# Side-chain substitutions in a nanobody against a cyanobacterial ATPase domain

A tyrosine on one helix of the target offers a binder both a broad aromatic face and a hydrogen-bonding hydroxyl. It belongs to an ATP-binding region ATPase domain protein from Cyanophyceae, at a site made of helices and a glycine-containing loop.

Target sequence: MRQIFGDFREDLPEKCLMISFSPCSVPLQQRWCNNGLAADFVANYLATFFPPSEDDPKSVQRQANLKSAISYIANELLENATKFHDETSTLPIQFGTYLLQNLVILFATNCTSSSVVHKLESVIETLINSDPEELYIQHLENLAEDENSMNSGLGFLTIIQDYLAKIGWKIEPLQPDYNLVLVTTMVQITV

Starting nanobody: QLQLVESGGGLVQPGGSLRLSCEASGSISPRMILAWYRQAPGKQRELVAWILNERRPYYADSVKGRFTISRDNAKNTVYLQMNSLRPEDTAIYYCAAVQLSLLESEGHWGKGTPVTVSS

Predicted structure:
Amino acid sequence: MRQIFGDFREDLPEKCLMISFSPCSVPLQQRWCNNGLAADFVANYLATFFPPSEDDPKSVQRQANLKSAISYIANELLENATKFHDETSTLPIQFGTYLLQNLVILFATNCTSSSVVHKLESVIETLINSDPEELYIQHLENLAEDENSMNSGLGFLTIIQDYLAKIGWKIEPLQPDYNLVLVTTMVQITV
Amino acid sequence: QLQLVESGGGLVQPGGSLRLSCEASGSISPRMILAWYRQAPGKQRELVAWILNERRPYYADSVKGRFTISRDNAKNTVYLQMNSLRPEDTAIYYCAAVQLSLLESEGHWGKGTPVTVSS
């Protein structure tokens, strides 16, 4: 059954800027480099819609800040999608963006296993039900007891708090008997 | 691999001050939390302070108002200024850097620097 969590918008135009990546066409290290180039491309592209103005002395810095935010968030989405993409899948990783009146939307879709989805669902529940400051503290305290503790979700907190962004997820079973699932992670940035 | 080296520890009298430094072997990412931990003899390691990017720092209640964490990204260094030191602050102090990712986090630890507060 399809599930939506957090701030996920489905009332969007059919056409958007979309970049698709084959997970099997290049070595993993090259895929990491390509993710950075794609993130920078999208950041530069979207920034052209917010040109500096001579009448606003802060507009140059504001554009630079937006470009940096988009590049950071896009890279995080792509790295996450690449890391957790099912290695046996021939489906592409998809990355796309929408530019709306006062909103930039970034999203990435990957195919993954039900075990990764269960981890993600646990992270989502924690993010929705907890105070952000307490989550940082809880993870750092867990590391004090176990250096190998791999608590998750902290990157999402950074996006929400440091960039004042909204995050949502859509989880779609592809073939229930094969435990393959499409996960779309969406970040909305008010501009 | 990122390596962290602490310095500035030593022996100090109660009420005194020390400044700890932690230098990283490589660039400190804006996505890293930089933190100080301490472990007193016979006790579990505990979180002392942390800082992320340019966000306001966080402090454990036991050190709030006395300790100040700061970071200098140009020098790949994090500092802990410790004022009004008490015998209870005696511990080995560890620097840590936590690389944040959306689903998983990775920690890097220094070897520690001892601090003794004794009359």

Residues are numbered sequentially along each chain, not by an antibody scheme. The tyrosine is target Y136, which binder I33, W50 and L52 rest against, while CDR3 pairs with the target backbone between N151 and G155. All structures and binding effects here are computed estimates that await experimental testing. Each design is made from, and compared with, the best one so far, called the reference.

## L103->V

After L103->V in CDR3, the interface is predicted to be about as stable as before. Leucine lies against a hydrophobic cluster of target F84, L120 and V123. The shorter valine meets target E79 and K83 instead, keeping the backbone hydrogen bond to S152. The contacts do not explain why leaving the cluster costs so little. L103 stays.

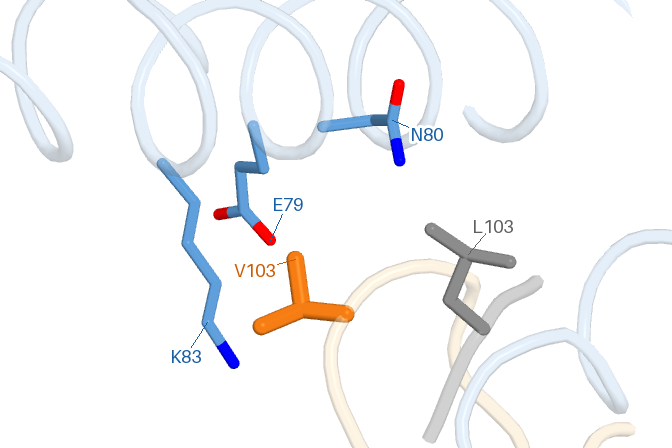
L103->V near target E79, N80 and K83, with the old binder laid onto the new pose, the old side chain gray, the new one orange and target residues blue. The close-ups each come from a single predicted structure, whose polar contacts are dashed; the discussion ignores those that don't recur across predictions.

## L52->W

The computed effect of L52->W in CDR2 on binding is neutral. Tryptophan keeps leucine's contact with target Y136 and also reaches T158, but binder I33 loses its hold on Y136. Such gains and losses may cancel, and the reference is unchanged.

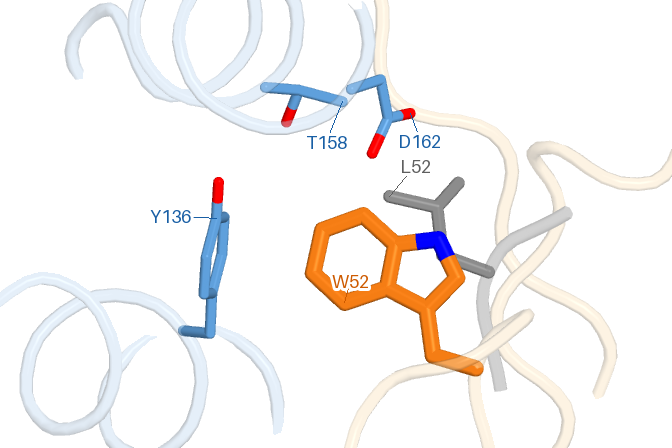
L52->W with target Y136, T158 and D162.

## R31->H

The R31->H substitution in CDR1 seems to help predicted binding greatly. Arginine lies against target Y72 and forms salt bridges with E76 and E79. Histidine gives up those bridges, touches both target Y72 and Y163, and hydrogen-bonds to Y163. A compact polar ring may suit these tyrosines better than a long, flexible cation. Elsewhere, binder L103 gains contact with target F156, and binder S105 bonds to target H139. This design becomes the reference.

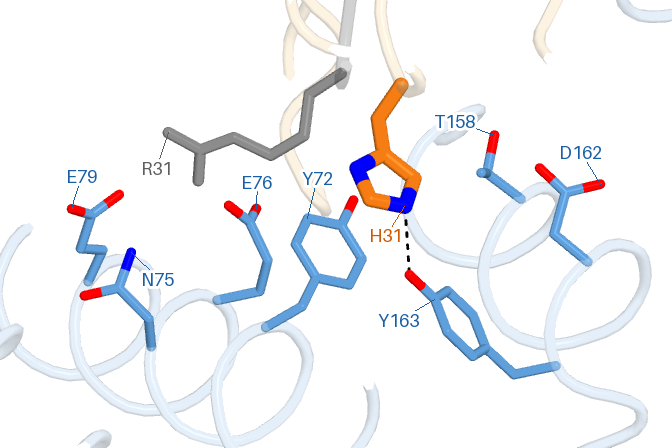
R31->H with target Y72, E76, E79 and Y163.

## N53->T, R55->T and Q99->E

Together, N53->T and R55->T in CDR2 and Q99->E in CDR3 are expected to be detrimental to binding. In the reference, N53 hydrogen-bonds to target D162 and R55 pairs with its charge. Neither threonine holds a lasting contact, nor does binder position 99 in either form. Releasing D162 is a plausible cause, though the substitutions are not separated. None is kept.

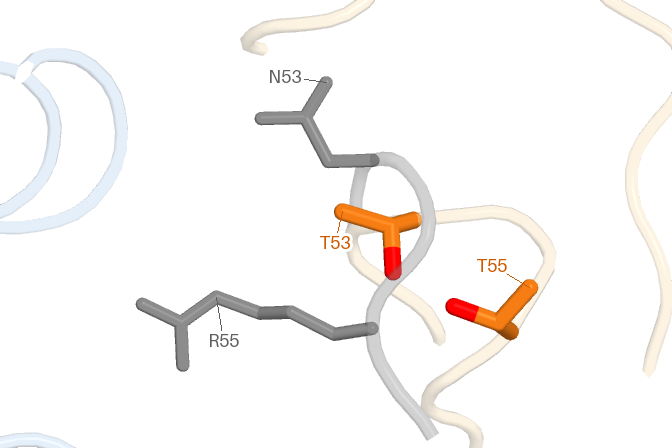
R55->T and N53->T, with the old binder laid onto the new pose and no target residue near enough to draw.

## V98->H

After V98->H in CDR3, the modelled interface is less stable. Both side chains touch target L143, but with histidine the binder loses contacts with target D162, F156 and H139. The larger, more polar ring may unsettle its surroundings. V98 stays.

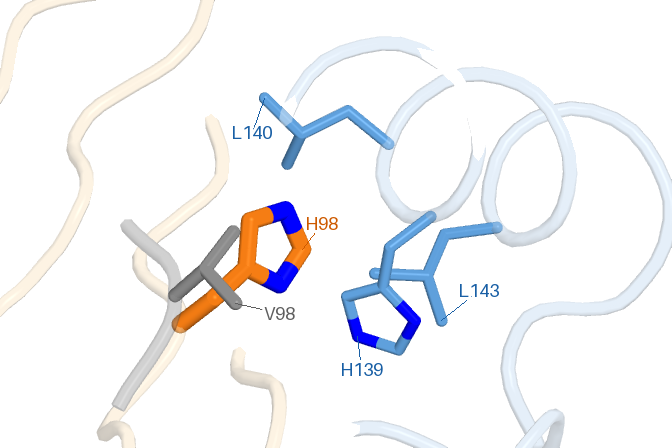
V98->H with target H139, L140 and L143.

## H31->L, I33->M and S101->R

The joint effect of H31->L and I33->M in CDR1 and S101->R in CDR3 on predicted binding is detrimental. Leucine keeps target Y72 but loses Y163, while methionine preserves the contacts with target Y136 and L140. Arginine adds a salt bridge to target E76. The loss of Y163 may outweigh that gain, but no single substitution can be blamed. The reference stands.

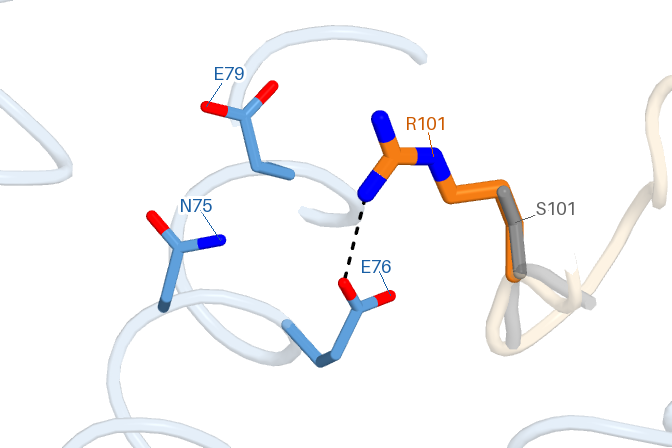
S101->R with target N75, E76 and E79.

## Y58->F

The Y58->F substitution in CDR2 seems to do nothing to predicted binding. Either ring rests on target I137, which suggests that the hydroxyl is dispensable. Y58 is retained.

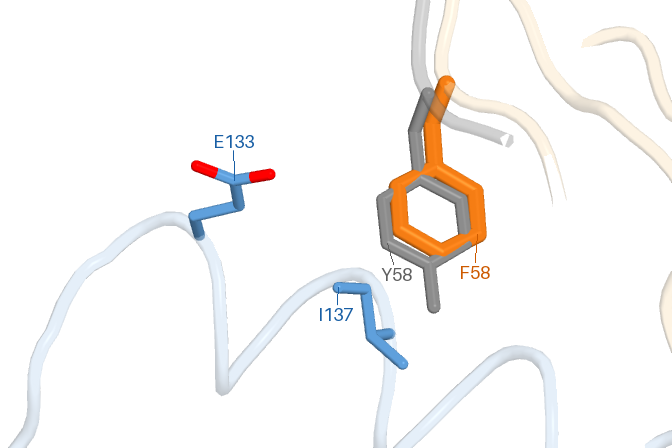
Y58->F with target E133 and I137.

## E104->Y

E104->Y in CDR3 is expected to be neutral for binding. Glutamate forms salt bridges with target K83 and K119 and touches F84 and M150. Tyrosine lies against target K83 and M150, with a backbone hydrogen bond to N151. These contacts may compensate for the lost charge pairs. E104 stays.

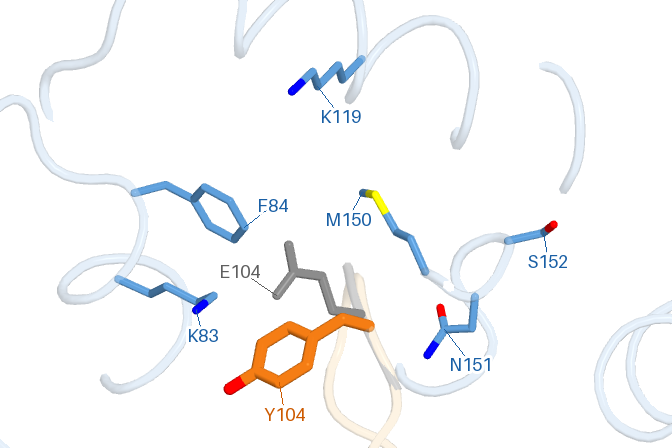
E104->Y with target K83, K119, M150 and N151.

## V98->S, L100->I and S101->L

After V98->S, L100->I and S101->L in CDR3, the interface is predicted to be far less stable. S98 trades packing against target L143 for a hydrogen bond to H139, and I100 touches target Y136 as well as L154. L101 only grazes the target, losing serine's backbone bond to G155. Disturbed backbone pairing could explain the large drop, although the individual effects are unresolved. All are discarded.

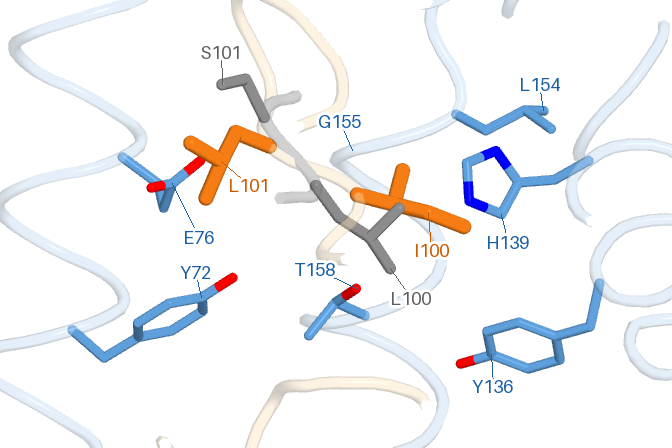
L100->I and S101->L with target E76, Y136, L154 and G155.

## Y58->R

The computed effect of Y58->R on binding is detrimental. Arginine leaves target I137 for a salt bridge with E133, and binder R55 loses its bridge to target D162. Since phenylalanine is tolerated here, a ring against I137 appears more useful than an added charge. Y58 remains.

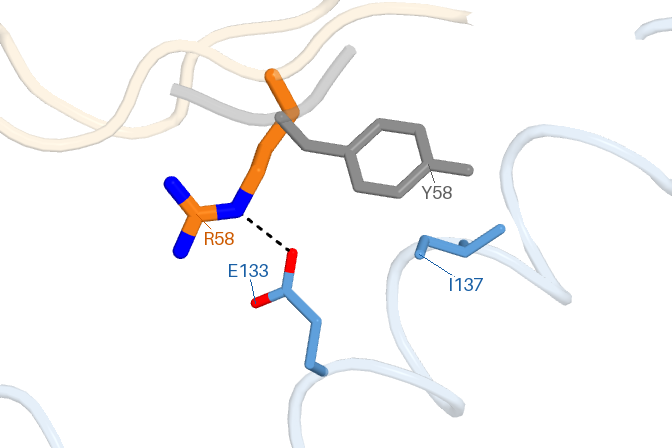
Y58->R with target E133 and I137.

## H31->W

The H31->W substitution seems to hurt predicted binding severely. Tryptophan still touches target Y72 and Y163, but the hydrogen bond to Y163 disappears, as do CDR3 contacts with target F156 and H139. Aromatic character alone appears insufficient: histidine's size and hydrogen-bond geometry probably matter. H31 is kept.

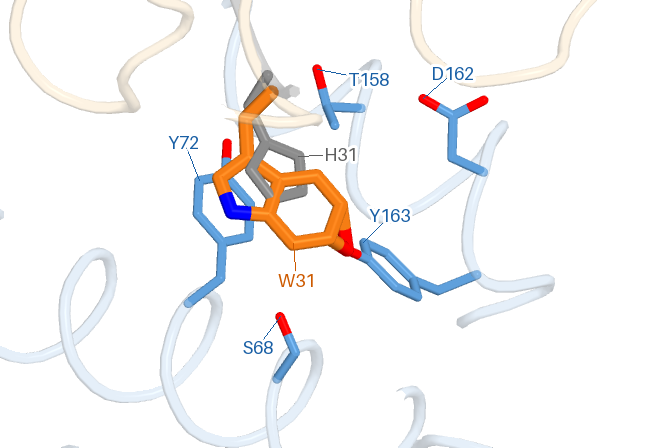
H31->W with target Y72, D162 and Y163.

## I33->V

I33->V is expected to be detrimental to binding relative to the reference. Isoleucine spans target Y136 and L140, whereas valine, one carbon smaller, reaches only L140. The position seems to need enough length to cover both, so I33 stays.

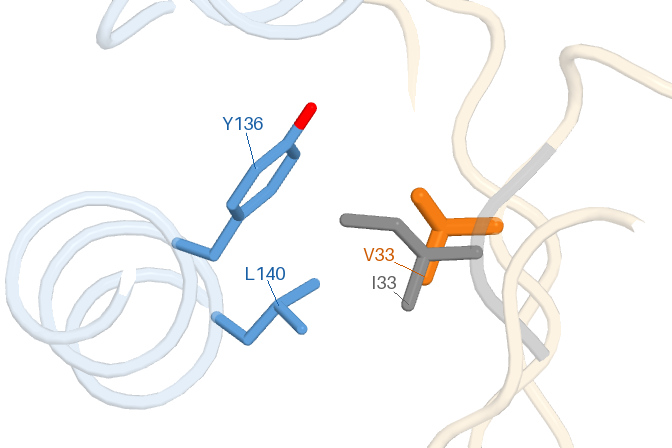
I33->V with target Y136 and L140.

## S101->H

After S101->H, the modelled interface is more stable. Histidine preserves the backbone bond to target G155 and adds a hydrogen bond to E76, while binder R55 gains one to target Y136. The benefit plausibly comes from reaching the acid without disturbing the backbone. Arginine also reaches E76, but its accompanying substitutions obscure its own effect. The H101 design becomes the reference.

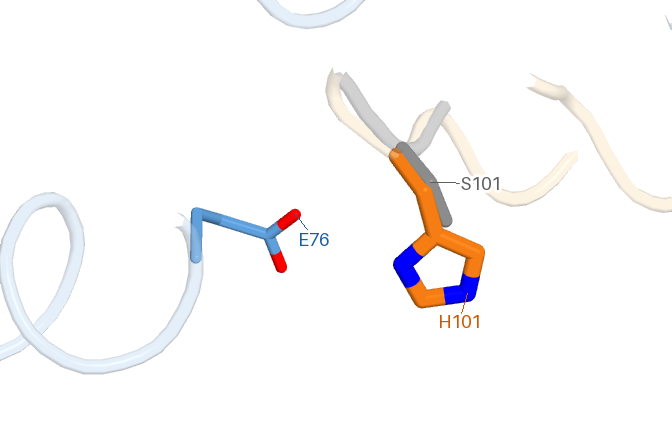
S101->H with target E76.

## L102->Y

The effect of L102->Y in CDR3 on predicted binding is strongly detrimental. Leucine nestles among target E76, L77, N80, G155 and F156. Tyrosine keeps N80 and F156 but shifts to target F84 and L120, and binder L103 loses its own contact with L120. The larger ring probably intrudes on its neighbor's space. L102 stays.

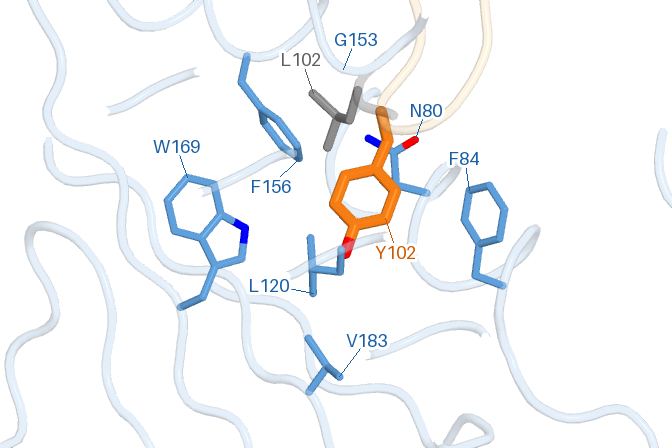
L102->Y with target N80, F84, L120 and F156.

## P57->I, Q99->E and G107->A

Combining P57->I in CDR2 with Q99->E and G107->A in CDR3 seems to help predicted binding. Binder positions 57 and 99 make no persistent target contact before or after, but alanine's methyl group reaches target L143, which glycine does not. Binder R56 also engages target Y136 and Q161 as binder R55 releases Y136. Added packing or a rearranged CDR2 could be responsible, and neither is tested alone. All three substitutions enter the reference.

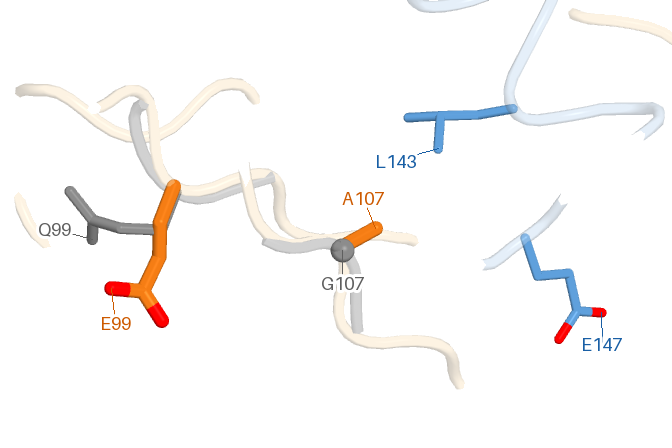
G107->A and Q99->E with target L143 and E147.

## L52->R, R55->K and R56->Q

L52->R, R55->K and R56->Q in CDR2 are together expected to be neutral for binding. Positions 55 and 56 lose their salt bridges to target D162, although Q56 still bonds to target Q161. R52 now pairs with D162 while keeping contact with target Y136. This suggests that the positive charge can come from different points on the loop. The reference is unchanged.

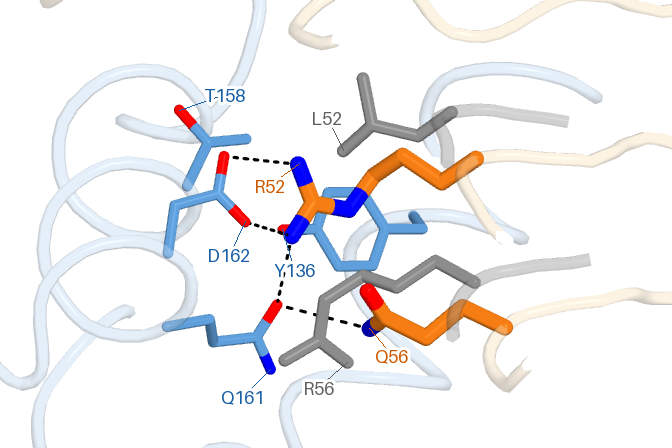
L52->R and R56->Q with target Y136, T158, Q161 and D162.

## S105->R

After S105->R in CDR3, the interface is predicted to be much less stable. Serine hydrogen-bonds to target H139 and pairs backbone to backbone with M150. Arginine loses both, reaching target L143 and the backbone of D146 instead, and binder R45 loses its salt bridge to target E147. The space seems better suited to a small polar residue, and S105 stays.

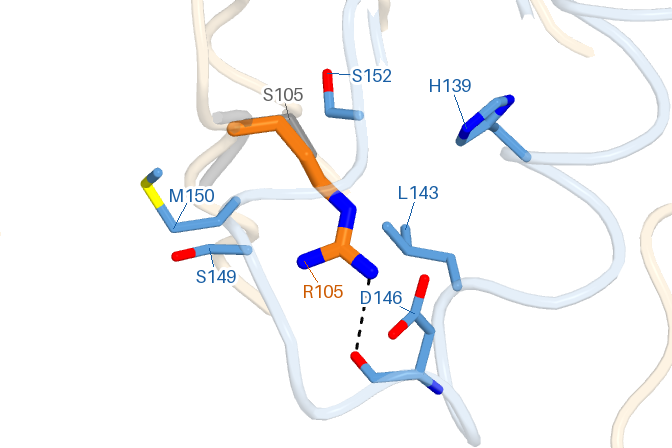
S105->R with target H139, L143, D146 and M150.

## L52->T, N53->K and E104->Q

The combined effect of L52->T, N53->K and E104->Q on computed binding is strongly detrimental. T52 no longer holds target Y136, and K53 loses the hydrogen bond to target D162. Q104 hydrogen-bonds to target K83 but cannot form glutamate's salt bridges. Because tyrosine is tolerated at binder position 104, the CDR2 losses are the likelier cause, though this is not isolated. None is carried forward.

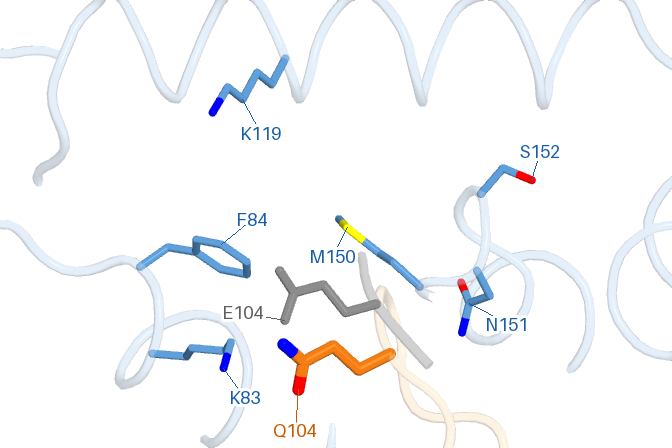
E104->Q with target K83, K119 and N151.

## The resulting design and what the target favors

The best design carries R31->H, P57->I, Q99->E, S101->H and G107->A. It is predicted to bind far better than the starting nanobody, and its interface is modelled with confidence.

Final sequence: QLQLVESGGGLVQPGGSLRLSCEASGSISPHMILAWYRQAPGKQRELVAWILNERRIYYADSVKGRFTISRDNAKNTVYLQMNSLRPEDTAIYYCAAVELHLLESEAHWGKGTPVTVSS

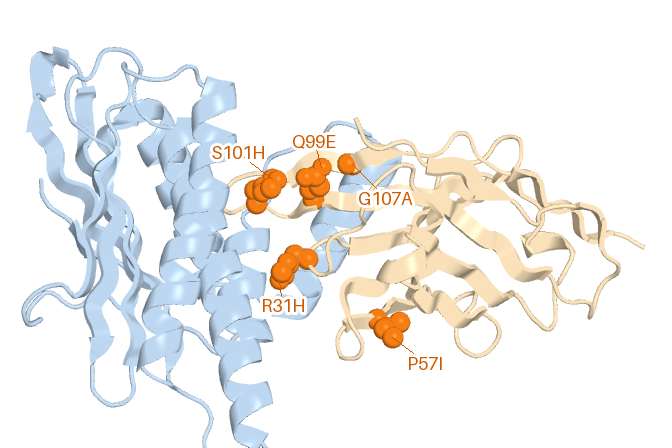
The final complex, with the target pale blue, the binder pale orange and side chains that differ from the start as orange spheres.

The predictions favor a CDR3 that keeps its backbone bonds to target G155 and M150. Along it, they favor histidine at 101 beside target E76, leucine at 102 against target L77 and F156, and a small serine at 105 beside target H139. Compact nonpolar residues at binder positions 98 and 107 cover target L143, while positions 103 and 104 tolerate the single replacements tried.

Outside CDR3, they favor histidine at 31 against target Y72 and Y163, isoleucine at 33 across target Y136 and L140, and an aromatic ring at 58 on target I137. CDR2 does best when it retains contact with target Y136 and offers D162 a positive partner. Binder framework residues Y37, R45, L47 and W109 cover target L140 to E147, though no design varies them.

The predictions argue against bulky replacements at binder positions 31, 98, 102 and 105, a shorter side chain at 33, and a new salt bridge bought at the cost of ring packing at 58.